Engineer: The target is an invasion associated locus B family protein from Methyloceanibacter: MRLWALTWLGLVLAATSPEADTFQSGDWKGRANFNGKGTFTDCTVLLPDPAHTTLGFVMTPEADIGMLVADSALRLKPGEQKPVLVLMEGQNPFAAIADIVAENGVLIPLKKGDPVFDAIAEGSKFRVSVREKEFALEPEGTAEALEALKACVESHRGKNRVEL

The starting design is an 85-residue minibinder: NDDSDGNYYRYFEEQGVDVNEVLSQAYDALDEDEQRAFRRILENDGEAAFRIIAFYLRLRDRYGVGSPELKREFRRFFRRVRDEQ

Here is the predicted structure of the unmutated complex.
């Protein structure tokens, strides 16, 4: 069981301070997240695209990284784990076990040093395959968004907030 | 029926295997049609994926990455597993 996936599932708890905990990087929208006890759990960046596949990243205080992929074509059971493939031109498939975090969304664990993560961070196009449904991702500004995500984690690490 | 779909990945990672390194090596031994079949197996048939990875690892240990013997024996085994689908 990947513990940071459980932390991610709690990110929308009642401890909200919307504008103080948010940031932007180009079209990417980011935020710091806290659990119900007010403890910092992670930062998230999302690239909103209502007509296409939503892409995002999560980073924990331990520097664990996950990639969020959501699309209305997915019909999944939250709480399950499924194999997924990350596909890039000129590279062999990268396999991971994704956590199903919503009916339409998966969280794919990645590590700095994985070839697919490094290529994605540099702005490469890629596809994600879930149950043989492929979703094309051509994000812009990914490197800057990931730098902002890291800065968000570094500025919030170890913080606790009083419940409002 | 899908609880076992990803069990091969966890199993080999717990054994200290770099699963994506192994998959990349195995993928390189296959032609385009076999590679497409391998992707389908990895996503949908965890038992077949497990057998393929386990067999590749035995061949790698025996012959070494890139050996013609490994490629020949791996492709023969892979096609047999694919055809059982």
């Amino acid at each position: 069981m990947r513990l940071w996936a459980l932390t991610w599932l709690g990110l929308v708890l009642a401890a909200t301070s919307p504008e103080a905990d948010t940031f932007q990087s180009g079209d990417w929208k980011g935020r710091a997240n806290f659990n119900g006890k007010g403890t910092f759990t992670d930062c998230t960046v999302l690239l909103p695209d209502p007509a296409h596949t939503t892409l995002g990243f999560v980073m924990t205080p331990e520097a664990d990284i996950g990639m969020l992929v959501a699309d209305s074509a997915l019909r999944l059971k939250p709480g399950e784990q499924k194999p997924v493939l990350v596909l890039m031109e000129g590279q062999n498939p990268f396999a991971a076990i994704a956590d199903i975090v919503a009916e339409n969304g998966v969280l794919i664990p990645l590590k700095k040093g994985d070839p697919v993560f490094d290529a994605i961070a540099e702005g490469s196009k890629f596809r994600v395959s879930v149950r043989e449904k492929e979703f094309a991702l051509e994000p812009e500004g990914t490197a800057e968004a990931l730098e902002a995500l890291k800065a968000c984690v570094e500025s919030h690490r170890g913080k606790n907030r009083v419940e409002l | 029926n899908d609880d076992s779909d990803g069990n091969y990945y966890r199993y080999f990672e717990e054994q200290g295997v770099d699963v994506n390194e192994v998959l990349s090596q195995a993928y390189d031994a296959l032609d385009e049609d076999e590679q497409r079949a391998f992707r389908r197996i990895l996503e949908n048939d965890g038992e077949a994926a497990f057998r393929i990875i386990a067999f590749y690892l035995r061949l790698r240990d025996r012959y070494g990455v890139g050996s013609p013997e490994l490629k020949r024996e791996f492709r023969r085994f892979f096609r047999r597993v694919r055809d059982e689908q």

How does it sit on the target?

Analyst: Every structure and binding outcome here is computed rather than measured. The binder lies against several target strands and a loop. Tyr9, in its first helix, rests on target Ala95, Ala96 and Ile97. From its second helix, Asn20 meets target Phe94 and Ala95, while Ser24, Tyr27 and Asp28 gather around Asn92 in the target loop. Its third helix covers target Leu85 and reaches Ser129 and Glu132.

Engineer: Binder Tyr27 lies against target Asn92 and Pro93. True or false: with Tyr27→Thr, predicted binding falls below that of the starting design.

Analyst: True, it falls far below, and no reliable bound arrangement emerges. Threonine is probably too short to cover the loop as the ring does, and aromatic rings make good partners for proline. The starting design remains the current lead.

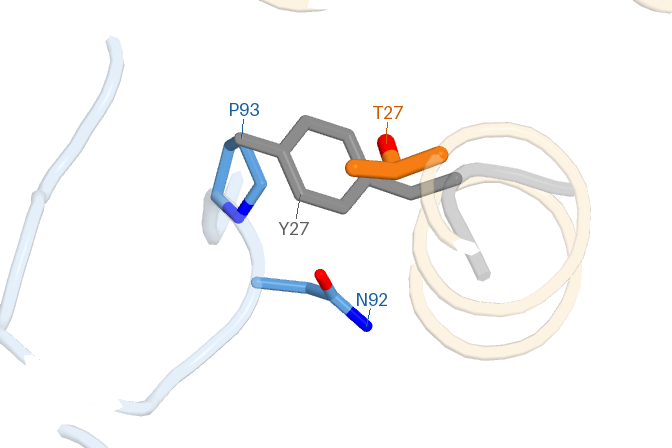
Binder Tyr27→Thr beside target Asn92 and Pro93, with the old side chain gray, the new one orange and target residues blue. In every panel, a dashed line is a polar contact in that particular model; a bond that most other predictions lack is treated as absent in the text.

Engineer: Arg39, in the binder's third helix, touches target Leu85 and Pro93 but sits near the like-charged target Arg127. Should I expect Arg39→Phe to leave binding intact, or change it?

Analyst: Expect a change, much for the worse. The binder has no dependable placement, so Arg39 stays. Phenylalanine removes the charge, but a rigid ring may not fit where arginine's flexible chain lies along the surface.

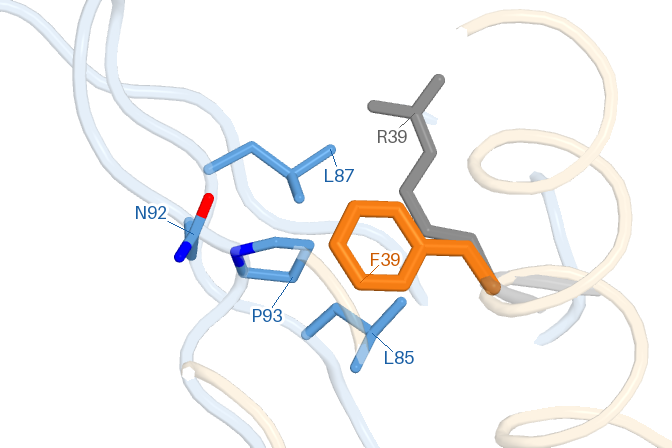
Binder Arg39→Phe, overlaid on the earlier pose, with target Leu85, Leu87, Asn92 and Pro93.

Engineer: Gly46, in the binder's fourth helix, has no lasting contact with the target. Does the Gly46→Asp design still hold on as well?

Analyst: Yes, and it is predicted to hold even better, becoming the current lead. Asp46 makes no consistent contact either, and binder Tyr9 loses touch with target Ala96, so the contacts don't explain the gain. Replacing a flexible glycine may steady the helix.

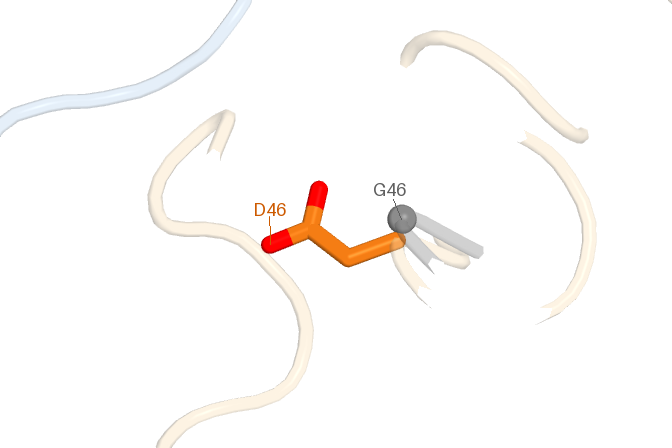
Binder Gly46→Asp, with no target residue near enough to draw.

Engineer: Binder Val17 is in a loop with no regular target partner, Tyr27 covers target Asn92 and Pro93, and binder Asn44 touches and hydrogen-bonds to target Glu132. Tell me whether Val17→Asp/Tyr27→Phe/Asn44→Asp improves affinity.

Analyst: No, predicted affinity drops sharply, with no convincing complex, and these mutations are set aside. Asp44 could repel target Glu132, and Asp17 could disturb the binder's own packing, but this design cannot separate the three effects.

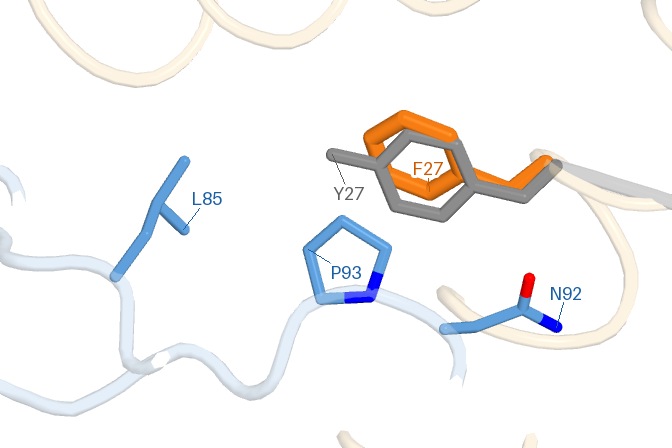
Binder Tyr27→Phe, superimposed on the earlier pose, with target Leu85, Asn92 and Pro93.

Engineer: Ser4, in a binder loop, hydrogen-bonds to target Lys82. Binder Tyr9 rests on target Ala95 and Ile97, and Glu32 in the third helix has no stable target contact. True or false: Ser4→Asp/Tyr9→Asp/Glu32→Gly is predicted to bind less well than the current lead.

Analyst: True, far less well in the prediction, and its position is uncertain. The lead stands. Asp9 puts a small charged group where a ring covered nonpolar side chains, and Gly32 may loosen its helix. Either could hurt, though no mutation is isolated here.

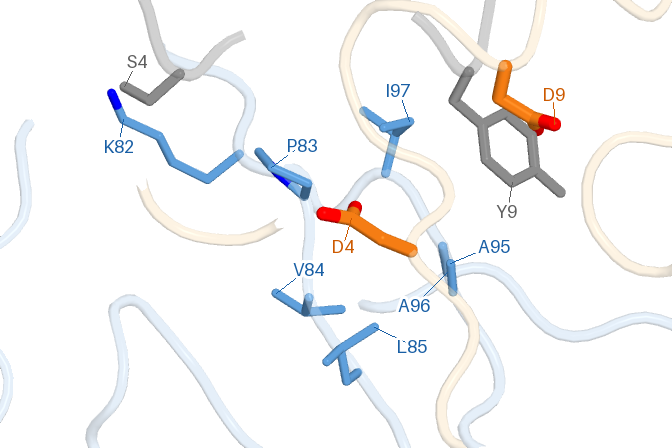
Binder Tyr9→Asp and Ser4→Asp, overlaid on the earlier pose, with target Lys82 through Leu85 and Ala95 through Ile97.

Engineer: Binder Asn20 touches target Phe94 and hydrogen-bonds to the backbone of target Ala95. Should I expect Asn20→Asp to preserve binding, or change it?

Analyst: Expect much weaker binding, so Asn20 is kept. No trustworthy pose is found. Aspartate is nearly the same shape, but its side chain cannot donate a hydrogen bond. The likely cost is losing the link to the target backbone while placing a charge beside target Phe94.

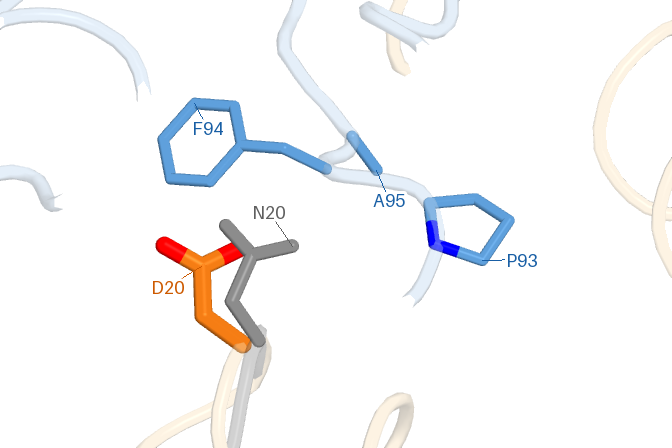
Binder Asn20→Asp, superimposed on the earlier pose, with target Pro93, Phe94 and Ala95.

Engineer: Glu43, in the binder's third helix, touches target Leu85 and Ser129, hydrogen-bonding to that serine and the backbone of target Glu132. Does the Glu43→Thr design hold on as well as before?

Analyst: Yes, its modelled hold is even better, and it becomes the current lead. Thr43 gives up those hydrogen bonds and nestles against target Val84, Leu85 and Ser129. Binder Tyr8 now reaches target Pro83, binder Asn20 presses against target Ala95, and binder Arg39 meets target Leu87, although binder Asn44 loses its hydrogen bond to target Glu132. A compact, branched side chain probably lets the binder settle more snugly on the strands.

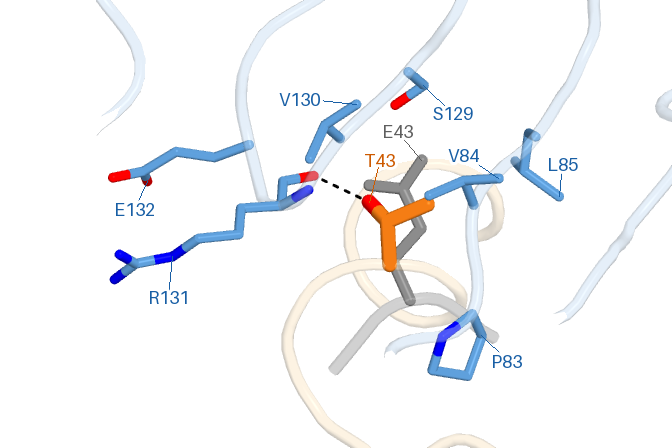
Binder Glu43→Thr with target Pro83 through Leu85 and Ser129 through Glu132.

Engineer: Binder Tyr27 still lies on target Asn92 and Pro93. Can you tell me whether Tyr27→Phe alone improves affinity?

Analyst: No, computed affinity is about steady, and the current lead keeps tyrosine. Phe27 covers the same residues, suggesting that the ring matters and the hydroxyl is dispensable. That shifts suspicion toward Val17→Asp or Asn44→Asp in the earlier combination, though the background differs.

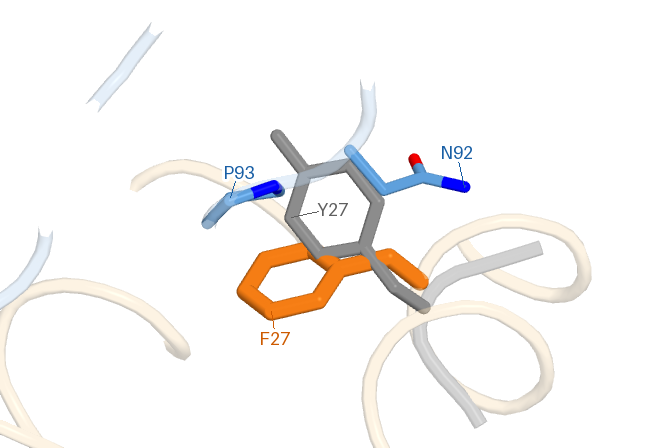
Binder Tyr27→Phe beside target Asn92 and Pro93.

Engineer: Binder Arg39 now spans target Leu85, Leu87 and Pro93 and forms a salt bridge with target Glu134, while staying near target Arg127. True or false: Arg39→Tyr weakens predicted binding.

Analyst: True, predicted binding is far weaker, with no clear docking position, so arginine stays. Both aromatic replacements fare badly, which suggests this site prefers a long, flexible side chain, perhaps helped by a positive tip.

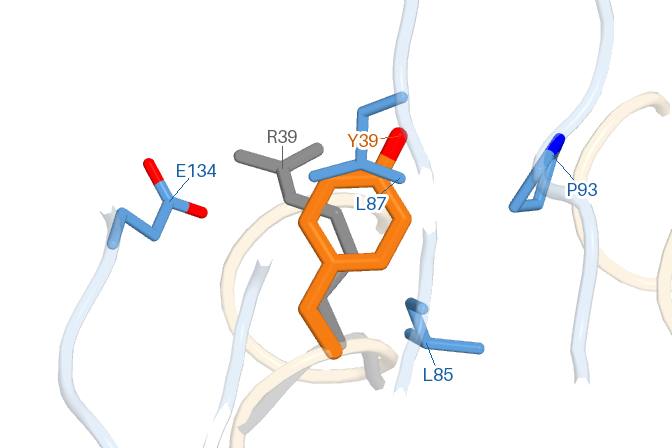
Binder Arg39→Tyr with target Leu85, Leu87, Pro93 and Glu134.

Engineer: Tyr8, in the binder's first helix, leans on target Pro83. Should I expect binding to stay intact with Tyr8→Leu, or change?

Analyst: Expect a large change for the worse, leaving the current lead in place. The bound arrangement becomes unreliable. Leucine is hydrophobic too, so what it probably lacks is a broad, flat face to lay against the proline.

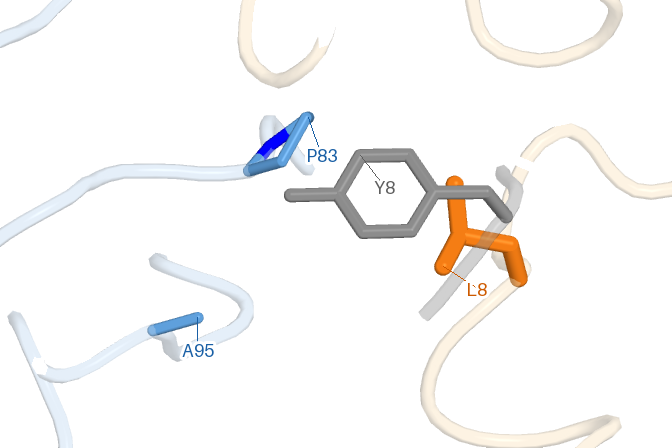
Binder Tyr8→Leu with target Pro83 and Ala95.

Engineer: Binder Thr43 sits against target Val84, Leu85 and Ser129. Does the Thr43→Tyr design still grip as well?

Analyst: No, its predicted grip is much poorer, and the lead keeps threonine. The binder cannot be placed with confidence. A bulky ring plausibly crowds this spot and holds the helix away from the strands.

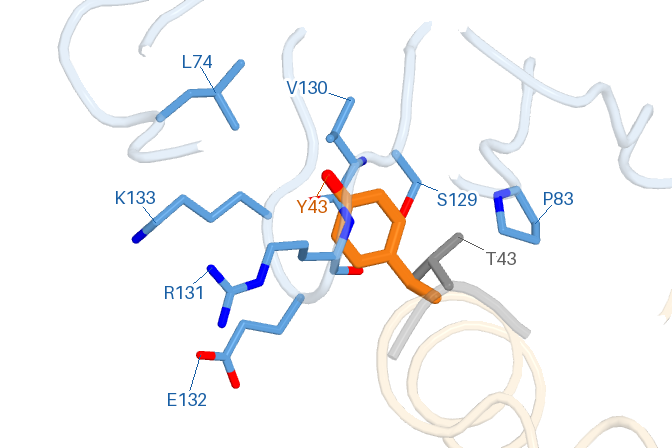
Binder Thr43→Tyr, overlaid on the earlier pose, with target Leu74, Pro83 and Ser129 through Lys133.

Engineer: Binder Tyr8 meets target Pro83, binder Tyr27 meets target Asn92 and Pro93, and binder Thr43 meets target Val84, Leu85 and Ser129. Tell me whether Tyr8→Trp/Tyr27→Phe/Thr43→Val improves affinity.

Analyst: Yes, predicted affinity improves, and all three pass into the current lead. Each keeps its predecessor's partners, and Val43 adds target Arg131. Binder Asn44 also touches that arginine and hydrogen-bonds to its backbone, while binder Tyr9 regains target Ala96. Binder Arg39 loses both its closeness to target Arg127 and its salt bridge with target Glu134.

Tryptophan offers a wider ring, and valine keeps threonine's shape while swapping a hydroxyl for a methyl that suits nonpolar neighbors. Since Tyr27→Phe alone is about neutral, the gain probably comes from one or both of these.

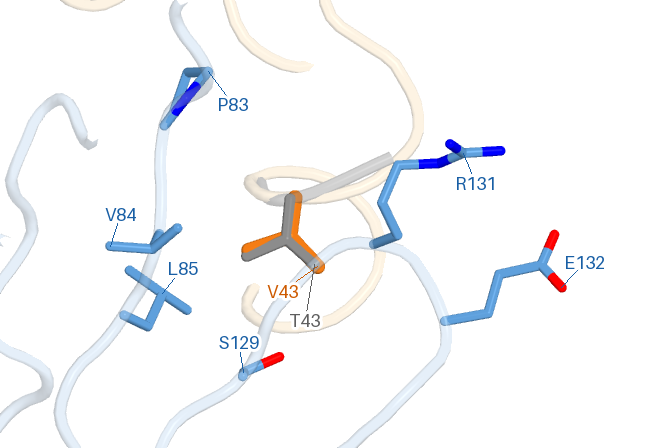
Binder Thr43→Val with target Pro83, Val84, Leu85, Ser129, Arg131 and Glu132.

Engineer: Binder Phe27 covers target Asn92 and Pro93. True or false: with Phe27→Tyr, the design no longer binds as well as the current lead.

Analyst: False, it is predicted to bind about as well. Tyr27 touches the same residues, again suggesting that either ring serves. The lead retains phenylalanine.

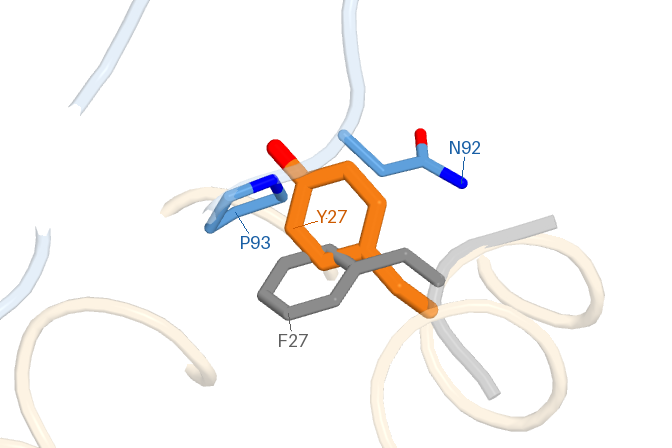
Binder Phe27→Tyr beside target Asn92 and Pro93.

Engineer: Binder Trp8 rests on target Pro83, binder Ser24 hydrogen-bonds to target Asn92, and binder Val43 touches target Val84, Leu85, Ser129 and Arg131. Should I expect Trp8→Arg/Ser24→Asp/Val43→Ala to leave binding intact, or alter it?

Analyst: Expect it to become far worse, so none of these is kept. The binder shifts position. Arg8 and Asp24 have no persistent partners, and Ala43 retains only target Arg131. Binder Asn7 leaves target Pro83, and binder Tyr9 trades target Ala95 and Ala96 for Gln81. New hydrogen bonds run from binder Gly6 and Arg10 to the target backbone at Gln81 and Gly79, respectively. They apparently cannot make up for the lost contacts, though no single mutation can be blamed.

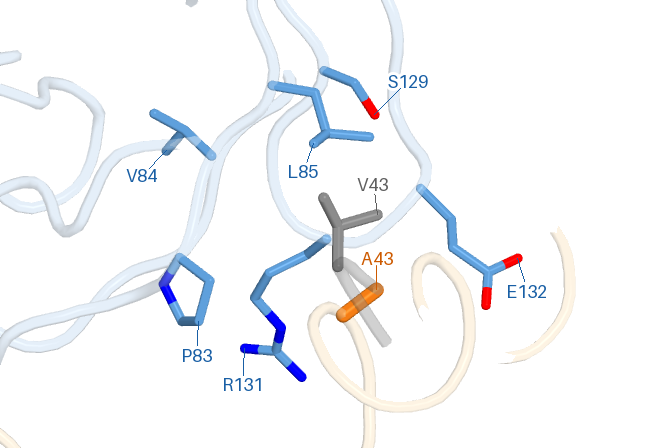
Binder Val43→Ala with target Pro83, Val84, Leu85, Ser129, Arg131 and Glu132.

Engineer: Arg10, in the binder's first helix, hydrogen-bonds to target Gln81 near the like-charged target Arg2. Binder Asn20 touches target Phe94 and Ala95, bonding to the latter's backbone, and Leu42 in the third helix touches target Leu85. Does Arg10→Leu/Asn20→Met/Leu42→Tyr improve affinity?

Analyst: No, computed affinity drops steeply, without a well-defined complex, and the current lead is unchanged. Methionine cannot reproduce asparagine's hydrogen bond, which fits the Asn20→Asp result. However, Leu10 also gives up a polar side chain and Tyr42 may crowd target Leu85, so the cause remains unresolved.

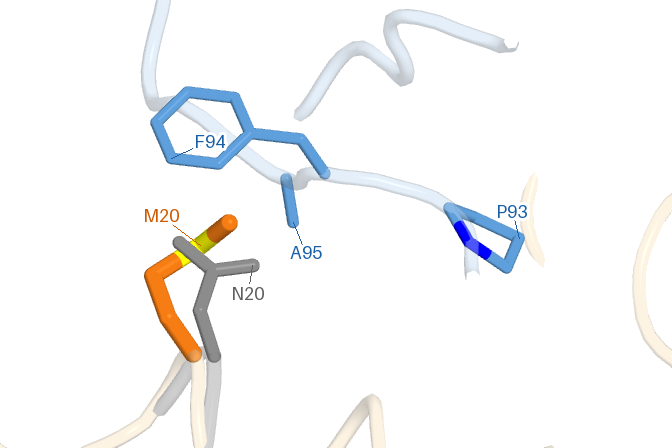
Binder Asn20→Met, superimposed on the earlier pose, with target Pro93, Phe94 and Ala95.

Engineer: Which design is best overall?

Analyst: The one carrying Tyr8→Trp/Tyr27→Phe/Glu43→Val/Gly46→Asp relative to the start. Its predicted binding is far better than the starting design's, and its interface is modelled with confidence. Its sequence is: NDDSDGNWYRYFEEQGVDVNEVLSQAFDALDEDEQRAFRRILVNDDEAAFRIIAFYLRLRDRYGVGSPELKREFRRFFRRVRDEQ

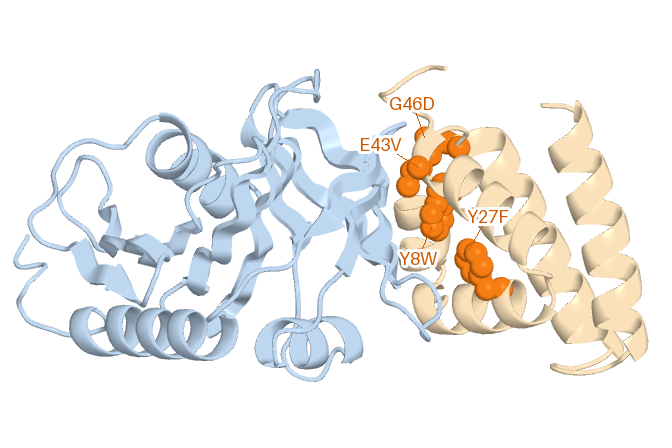
The whole final complex, with the target pale blue, the binder pale orange and side chains that differ from the start as orange spheres.

Engineer: What does this target want from a binder?

Analyst: The predictions favor aromatic rings against the target's prolines: tryptophan or tyrosine at binder position 8 for Pro83, and phenylalanine or tyrosine at 27 for Pro93. Over target Leu85, they favor compact, branched valine or threonine at 43 and a flexible arginine at 39. They also favor asparagine at 20, bonding to the backbone of target Ala95, and aspartate over glycine at 46, outside the contact surface. Binder Tyr9, Arg10, Ser24, Leu42 and Asn44 look worth keeping, although they change only in combinations.

The substitutions to avoid, on these predictions, are leucine at 8, threonine at 27, aspartate at 20, and bulky rings at 39 or 43.